# Nanobody mutations against an ArnR1-like winged helix-turn-helix protein

The target was an ArnR1-like winged helix-turn-helix domain-containing protein from the TACK group.

Target sequence: MEPLRSKRTPYEIVWQILDYCRKPRKLTQIIQACNLNTSRAKKYLELLISKEMLSKNEEKYKTTKKGLNYLNLMQEVYQALFS

Starting nanobody, numbered sequentially along the chain: QVQLQESGGGLVQAGGSLRVSCAASGRTSRAFSYAWFRQAPGKEREFLAAMSGLGSTSYGDSVRGRFTISRDYAKNSVDLQLDGLRPEDTAVYYCAASRSPVGYRVPEGYDYWGQGTQVTVSS

Modelled complex:
Amino acid sequence: MEPLRSKRTPYEIVWQILDYCRKPRKLTQIIQACNLNTSRAKKYLELLISKEMLSKNEEKYKTTKKGLNYLNLMQEVYQALFS
Amino acid sequence: QVQLQESGGGLVQAGGSLRVSCAASGRTSRAFSYAWFRQAPGKEREFLAAMSGLGSTSYGDSVRGRFTISRDYAKNSVDLQLDGLRPEDTAVYYCAASRSPVGYRVPEGYDYWGQGTQVTVSS
């Protein structure tokens, strides 16, 4: 299935969320910072929690060590293509 | 250790245009994302536009269709073309950069900030 014409891919959105949540963030902060709506944000957050890349504690989301490792891999891929 | 320097601000009549420029120096990278914000007296800093290190762009609702962000890799600058200016566009315009290649619509997503350039739009 081809993605809709969009400025961001799902991987870019995942990157934004994991990077922004290096510090604990509330849902409303994530929606605003990453330019999402509530429905889309909840879907990504649920996915990332299920993959143990993000954790939720007291209504705040924080990127886990696994999530940080994913960001490092993404950075390495990006640099290999565009360095 | 990245320095951002805005330029191109000034006084312009309503309906006019300006181009503000952000020169980046120091330990910069093609992977950085850049954004423009503005702040009028007594108001919060407002997101205008962002360009990610991945090439995507995003615009604030109030300026969509009037402002255009572009990046000049040769000059290592990020520019914002301001068209159709109105008195309510009067503000200090700030350039910001993040070491993350993804862009954000909030100021706390950015690591480096310029000093700002004043844009004044007369009626």
């Amino acid at each position: 299935m081809e993605p809709l014409r969009s400025k961001r891919t799902p991987y870019e959105i995942v990157w934004q969320i994991l990077d922004y949540c290096r510090k604990p963030r509330k849902l409303t902060q994530i929606i605003q910072a990453c330019n999402l709506n509530t429905s889309r944000a909840k879907k990504y957050l649920e996915l990332l929690i299920s993959k143990e890349m993000l954790s939720k504690n007291e209504e705040k989301y924080k990127t886990t060590k696994k999530g940080l490792n994913y960001l490092n891999l993404m950075q390495e891929v990006y640099q290999a293509l565009f360095s | 250790q990245v320095q951002l320097q805005e330029s191109g601000g000034g006084l312009v009549q309503a309906g006019g245009s300006l181009r503000v420029s952000c020169a980046a120096s120091g330990r910069t990278s093609r992977a950085f994302s850049y954004a423009w914000f503005r702040q009028a007296p007594g108001k919060e800093r407002e997101f205008l536009a962002a360009m990610s290190g991945l090439g995507s762009t995003s615009y604030g609702d109030s300026v969509r269709g009037r402002f255009t962000i572009s990046r000049d890799y040769a000059k290592n600058s990020v520019d914002l073309q301001l068209d159709g200016l109105r008195p309510e566009d009067t503000a200090v315009y700030y350039c910001a950069a993040s070491r993350s290649p993804v862009g954000y619509r909030v100021p706390e997503g950015y690591d480096y900030w310029g000093q700002g350039t004043q844009v004044t739009v007369s009626s």

All structures and binding outcomes here were computational predictions, and none was measured.

## The CDR loops and the target's helices

L54S/S58R/Y104R/R105A rendered the binder less potent, as predicted against the starting design, which served as the first reference. Binder Y104 had rested against target Q16 and Y20 and hydrogen-bonded to D19, while L54 covered target E12, W15 and Y78. The mutant could not be docked reliably. Losing that ring and nonpolar bulk was a plausible cause, though no single mutation could be blamed.

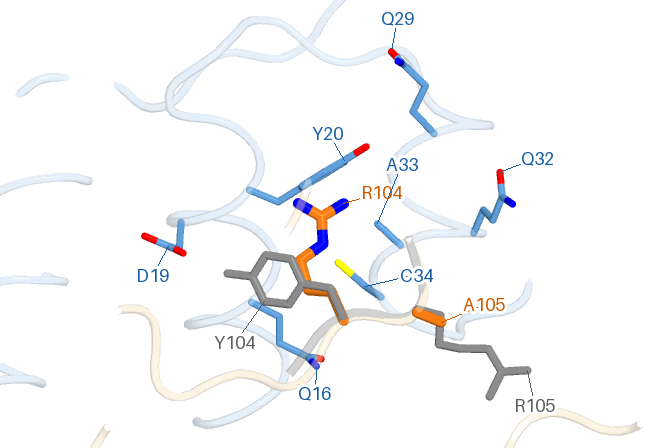
Y104R and R105A overlaid on the reference pose near target Q16, D19, Y20 and A33, with old side chains gray, new ones orange and target residues blue. Each close-up shows one of several predicted models, with close polar atoms joined by dashes; the discussion ignores those that don't recur across predictions.

The predicted effect of R30L/P101L/Y104L/R105L on target engagement was a reduction. Binder P101 had sat against target W15 and Y78, and prolines often stack well on aromatic rings. Leucine offered neither that rigid ring nor the hydroxyl of Y104, which may explain why no dependable complex emerged.

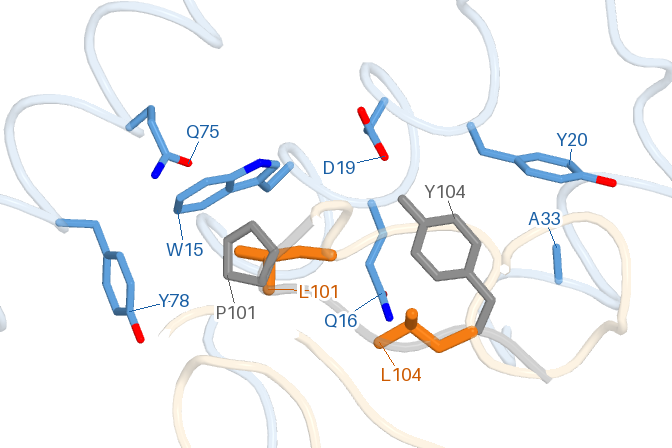
P101L and Y104L overlaid on the reference pose beside target W15, D19, Y20 and Y78.

The takeaway for T57I was that predicted binding held about steady. The threonine had no consistent target contact, and isoleucine only brushed target R5 and S6, apparently too lightly to matter. The reference stayed unchanged.

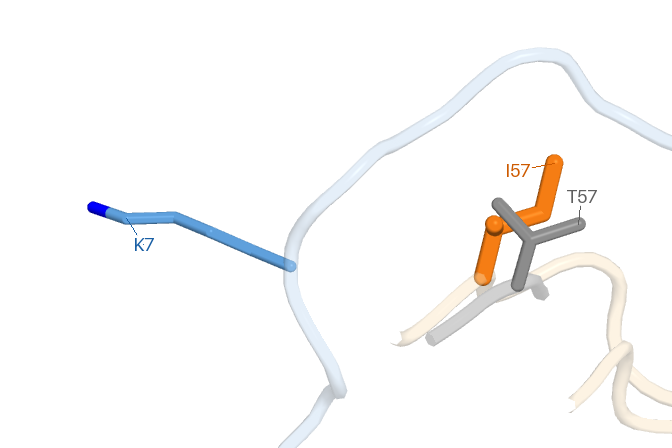
T57I with target K7.

R30W/G53V made the binder more potent in the prediction, and this mutant became the reference. Binder R30 had only grazed target Y78 and F82, whereas W30 lay against F82 and S83. Binder G53 had offered a backbone hydrogen bond to target Y78, and V53 instead put a side chain against both Y78 and F82.

The pose shifted too: binder L54 moved from target E12 and Y78 to F82, and binder S56 lost its hydrogen bond to E12. Covering the aromatic pair with nonpolar groups probably helped, but the two mutations were not separated.

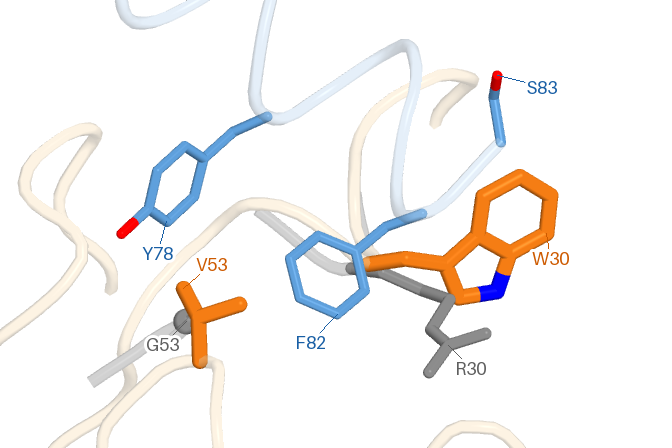
R30W and G53V beside target Y78, F82 and S83.

## CDR3 along target W15 to R22, and its neighboring loops

With F32N/G55V/Y104S/E108V, modelled engagement fell far below the reference, and the binder's placement became uncertain. Three of these positions had been peripheral. Y104, however, had contacted target Q16, Y20 and A33 and hydrogen-bonded to D19 and the Q16 backbone. Serine was the leading suspect, since it keeps a hydroxyl but lacks the ring's reach and surface.

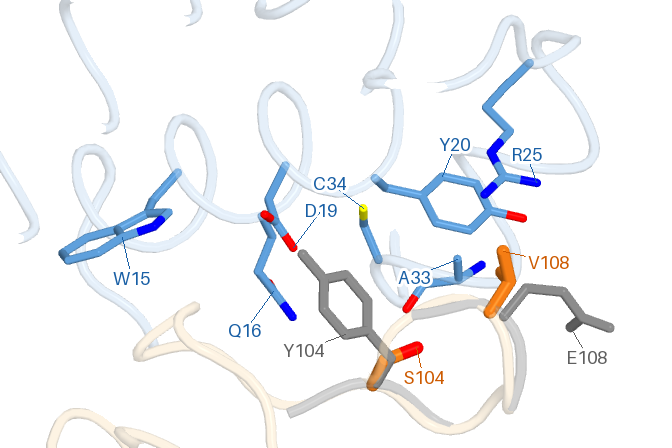
Y104S and E108V overlaid on the reference pose near target Q16, D19, Y20 and R25.

For T28I/P101D, the takeaway was that predicted binding deteriorated sharply. Binder T28 had touched target Q79, and P101 had lain against target W15 and Y78. No trustworthy pose was found. Giving up proline's ring and rigidity may have been the larger cost, particularly with a charge placed against aromatic surface.

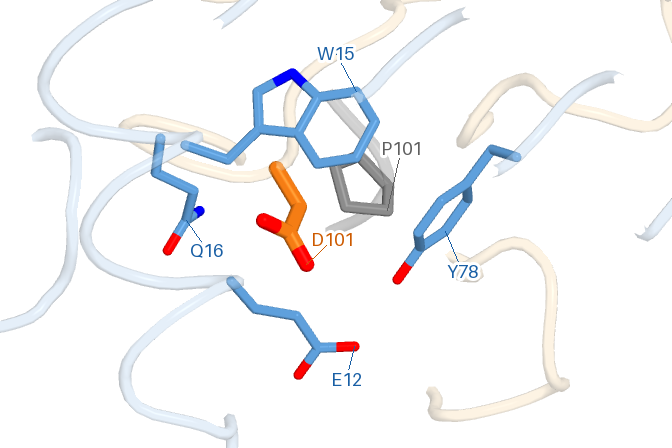
P101D overlaid on the reference pose among target E12, W15, Q16 and Y78.

R99Y/Y104R/E108W/G109T rendered the binder far less potent by prediction, leaving no reliable complex. It removed a like-charge approach between binder R99 and target R22, but also gave up the Y104 ring. Arginine at 104 might look like a partner for target D19, yet neither mutant containing it fared well.

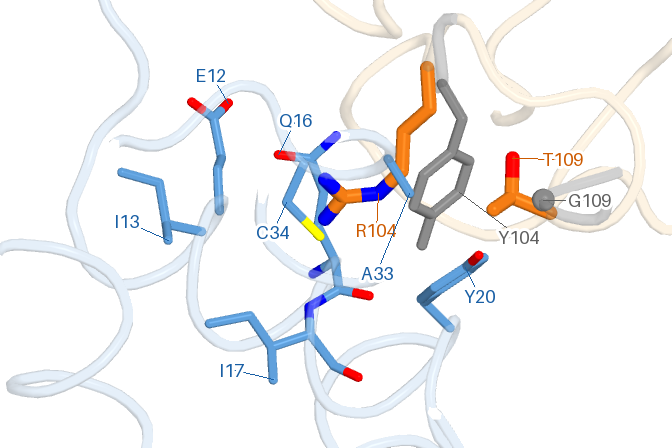
Y104R and G109T overlaid on the reference pose near target Q16, Y20, A33 and C34.

The computed effect of L54V/R99S on engagement was a large drop, again without a credible pose. Serine should have eased the repulsion from target R22, while valine shortened the side chain that had reached target F82. That lost reach may have mattered, but the contacts did not settle it.

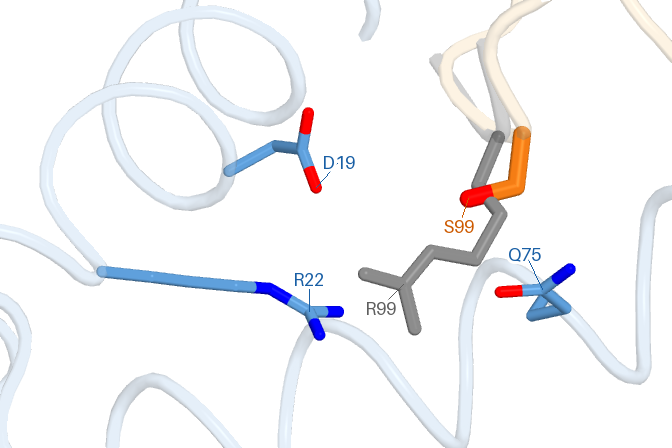
R99S near target D19, R22 and Q75.

## CDR2 at target Y78 and F82

The takeaway for V53F was that predicted binding improved, and it was carried forward. Like valine, phenylalanine contacted target Y78 and F82, but its broad ring presumably covered them better. Binder W30 moved from target F82 and S83 to Q75, and the backbone of binder A31 gained a hydrogen bond to Q75. As a lone mutation, V53F could take the credit.

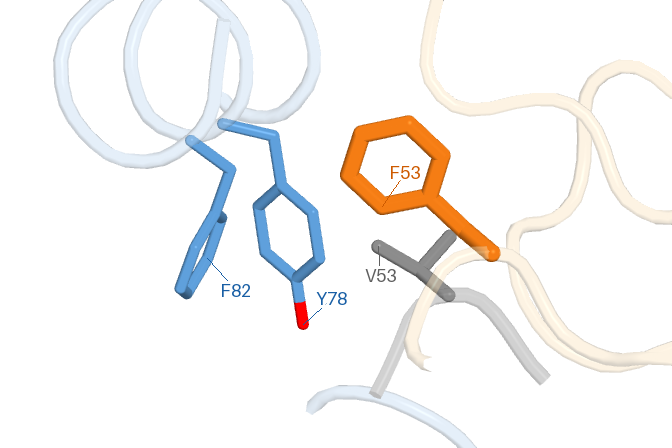
V53F against target Y78 and F82.

## The CDR3 tip and its flanks

S56N/P101I/Y104H/G109Y left the binder predicted to be much less potent, with no convincing docked structure. Binder S56 and G109 had contributed little contact, so suspicion fell on P101 and Y104. Isoleucine lacks the proline ring that had met target W15 and Y78, and histidine may be too short to bridge target Y20 and D19 as tyrosine had.

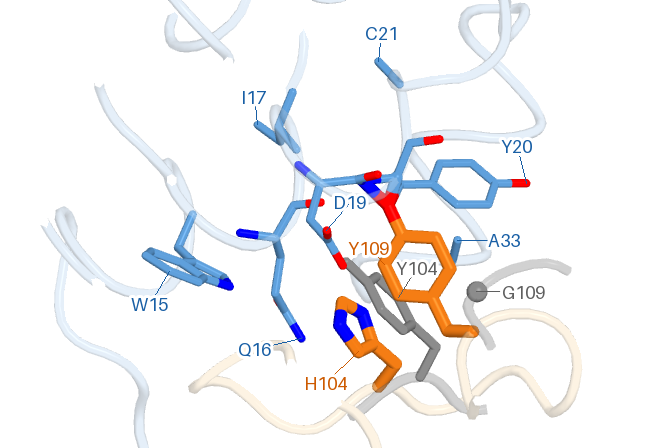
Y104H and G109Y near target Q16, D19, Y20 and A33.

Under S98D/R99Q/S100T/Y104F, predicted engagement was greatly reduced. F104 kept the contacts with target Q16, Y20 and A33 and added C34, but lost the hydrogen bonds to D19 and the Q16 backbone. Binder S98 had also hydrogen-bonded to target D19, and aspartate put a like charge there instead.

Q99 relieved the repulsion from target R22, T100 made its own hydrogen bond to D19, and binder D111 gained a salt bridge to R22. These gains were not enough. My inference was that D19 needed its earlier hydrogen-bond donors and tolerated a neighboring acid poorly.

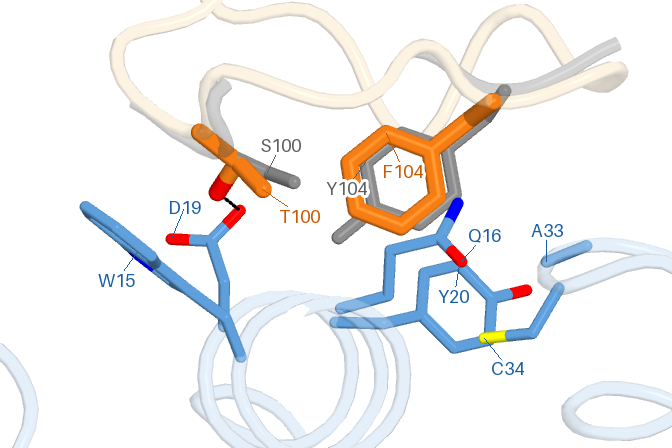
Y104F and S100T beside target W15, Q16, D19 and Y20.

The takeaway for F53Y/V102L was a steep decline in predicted binding. Binder F53 had lain against target Y78 and F82, while V102 sat among target R8, E12 and Q16, with a backbone hydrogen bond to Q16. Both mutations were conservative, yet the pose became unreliable. Either site may have been too closely fitted for the addition.

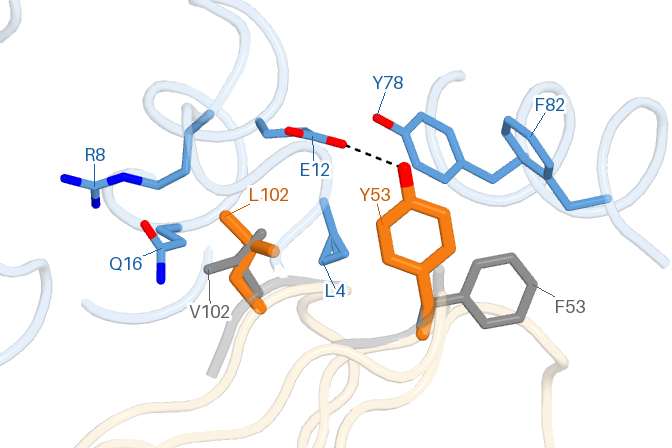
V102L and F53Y with target R8, E12, Q16, Y78 and F82.

S98Q/G109R rendered the binder far less potent in the model, which could not place it with confidence. Binder S98 had hydrogen-bonded to target D19, and G109 had skimmed target D19 and Y20. Larger residues might have crowded this edge or reshaped CDR3, though the contacts could not show which.

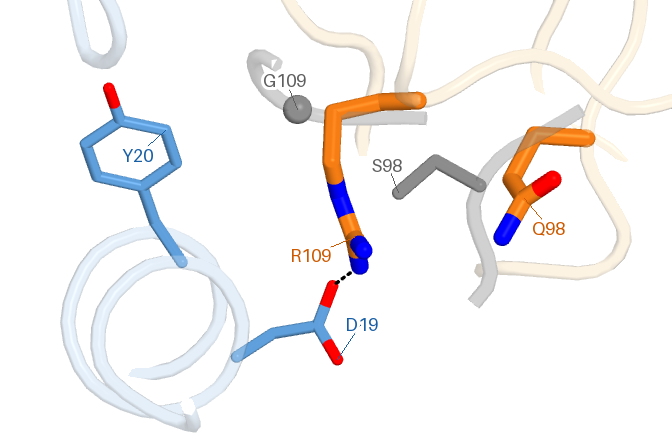
G109R and S98Q near target D19 and Y20.

## Around target R8, N35 and the N-terminus

The predicted effect of A31L/G103W on engagement was an improvement, making this the new reference. Binder G103 had contributed only a backbone hydrogen bond to target Q16. Tryptophan kept that bond and reached target R8, C34 and N35, a suitable setting because an indole can lie flat against arginine and amide groups. L31 only lightly touched target Y78, Q79 and F82, losing the bond A31 had made to Q75.

The pose shifted, bringing binder S52 into a hydrogen bond with target E12, S56 against target R8, and V102 against target W15. Binder S98 lost its bond to target D19, while R99 moved clear of target R22. W103 looked like the main contributor, although it was not tested alone.

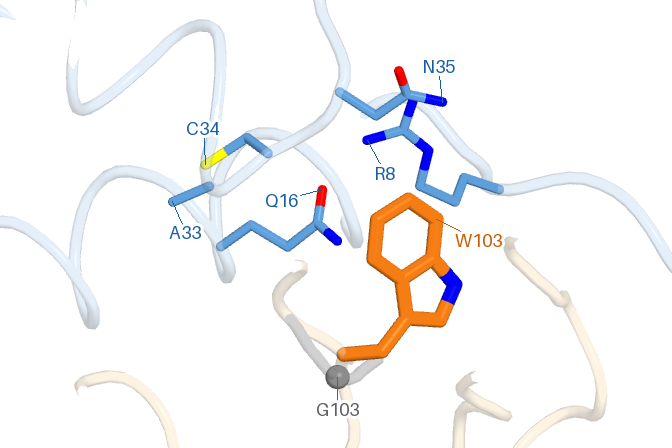
G103W among target R8, Q16, A33, C34 and N35.

For W30R/S33A/S58D/S100G, the takeaway was that predicted binding improved, and all four mutations were kept. Binder W30 no longer had a stable contact, so returning to arginine gave up little. Position 33 stayed out of contact, and G100 gave up only a faint touch on target W15 and D19.

D58 turned a marginal contact with target N35 into a hydrogen bond, as suits a carboxylate facing an amide. Binder Y104 also picked up target A33 and the Q16 backbone, and framework Y73 reached target P3. The gain could not be assigned to one mutation.

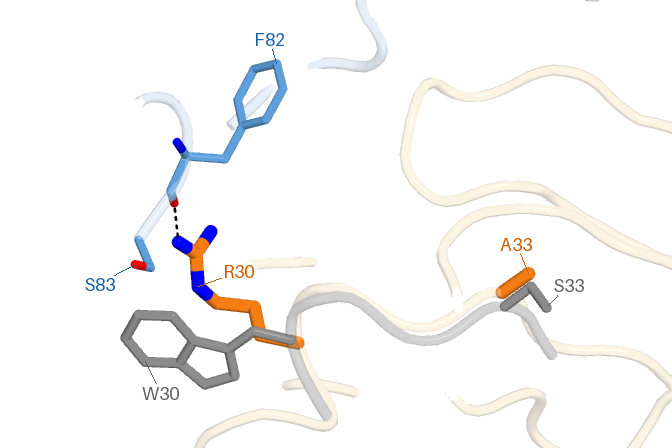
W30R and S33A with target F82 and S83.

## The binder residues surrounding target E12

D58T/V102K made the binder much less potent by prediction, and no dependable pose remained. It replaced the aspartate bonded to target N35 and the valine nestled against target E12, W15 and Q16. Lysine could in principle pair with E12, but a long, charged chain probably fitted poorly where a compact nonpolar one had been.

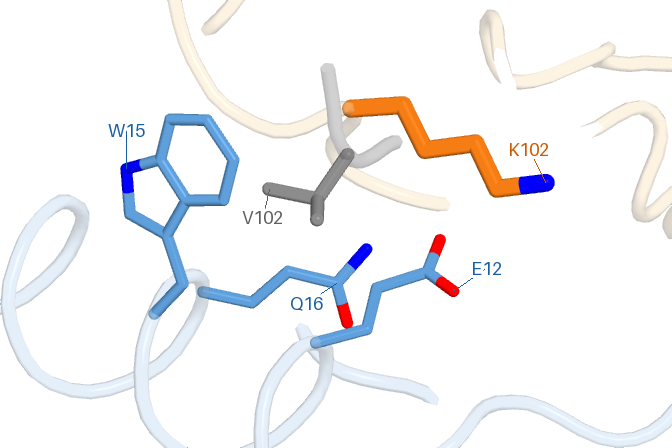
V102K beside target E12, W15 and Q16.

The modelled effect of V102T on engagement was a large reduction. Threonine, nearly the same shape as valine, still contacted target W15 and Q16 and even added hydrogen bonds to E12 and Q16. Meanwhile, binder L54 lost its backbone pairing with target L4 and R5, and binder F53 lost target M1.

The new bonds may not have repaid the cost of stripping water from a hydroxyl. Together with the leucine and lysine mutants, this suggested that position 102 needed to be both small and nonpolar.

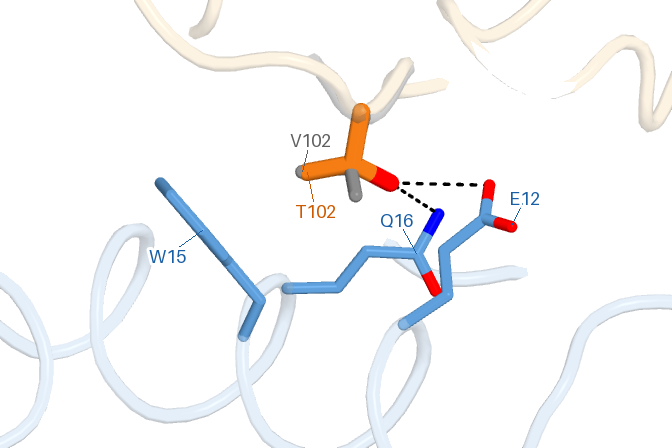
V102T against target E12, W15 and Q16.

The takeaway for S56D was that predicted binding deteriorated badly. Serine had rested against target K7 and R8, so an acid might have seemed attractive. Instead, aspartate lay against S6 and K7 without forming a salt bridge. Binder S52 lost its hydrogen bond to target E12, and Y104 lost target C34. The larger side chain may have unseated CDR2, with its charge possibly adding repulsion from E12.

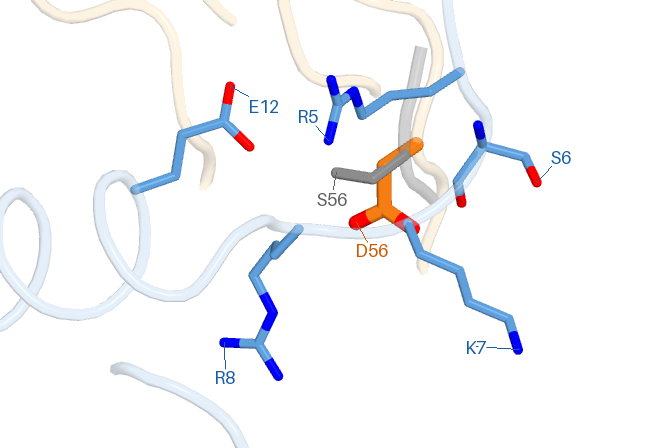
S56D near target S6, K7, R8 and E12.

L31M/F53H/S56N/P101G rendered the binder far less potent in the prediction. M31 added target Y78 to its Q79 contact, but H53 exchanged target M1 and F82 for W15 while keeping Y78. G101 lost target Y78 and hardly reached W15. N56 hydrogen-bonded to target E12 but, like aspartate, left R8 for S6 and K7.

Binder G100 gained a backbone hydrogen bond to target W15, while the L54 backbone pairing and the contact between binder Y73 and target M1 disappeared. New polar contacts apparently could not replace the lost nonpolar coverage.

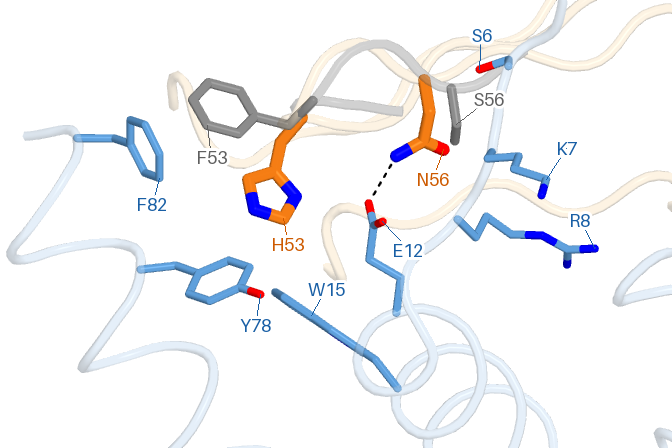
S56N and F53H with target K7, R8, E12, W15, Y78 and F82.

## The interface as a whole

The best design was the reference established by W30R/S33A/S58D/S100G. It differed from the start by A31L/S33A/G53F/S58D/S100G/G103W and was predicted to bind far better, with a confidently modelled interface.

Final sequence: QVQLQESGGGLVQAGGSLRVSCAASGRTSRLFAYAWFRQAPGKEREFLAAMSFLGSTDYGDSVRGRFTISRDYAKNSVDLQLDGLRPEDTAVYYCAASRGPVWYRVPEGYDYWGQGTQVTVSS

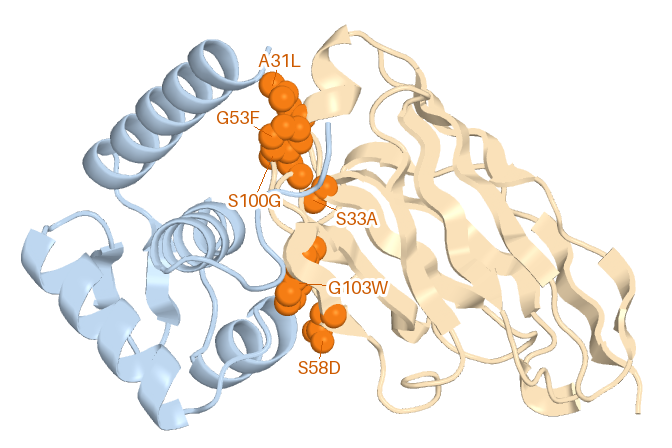
The whole final complex, with the target pale blue, the binder pale orange and side chains that differ from the start as orange spheres.

The predictions favored nonpolar coverage of the target's W15, Y78 and F82. That meant phenylalanine at binder position 53, leucine at 54, a rigid proline at 101 and a compact valine at 102. They also favored tryptophan at 103 against target R8 and N35, and tyrosine at 104, with its ring against target Q16 and Y20 and a hydrogen bond to D19. Binder R105 and V106 extended this surface across target Q32, A33 and N35.

Around that core, the favored design used small polar residues: binder S52 bonded to target E12, S56 beside target K7 and R8, and D58 bonded to target N35. The backbone of binder L54 also paired with target L4 and R5.

The predictions argued against polar or larger residues at 102, aspartate at 56, an acid beside target D19, and replacing P101 or Y104. Only V53F, V102T and S56D tied a clear predicted change to a single mutation, so the other preferences were inferred from combined mutants and modelled contacts.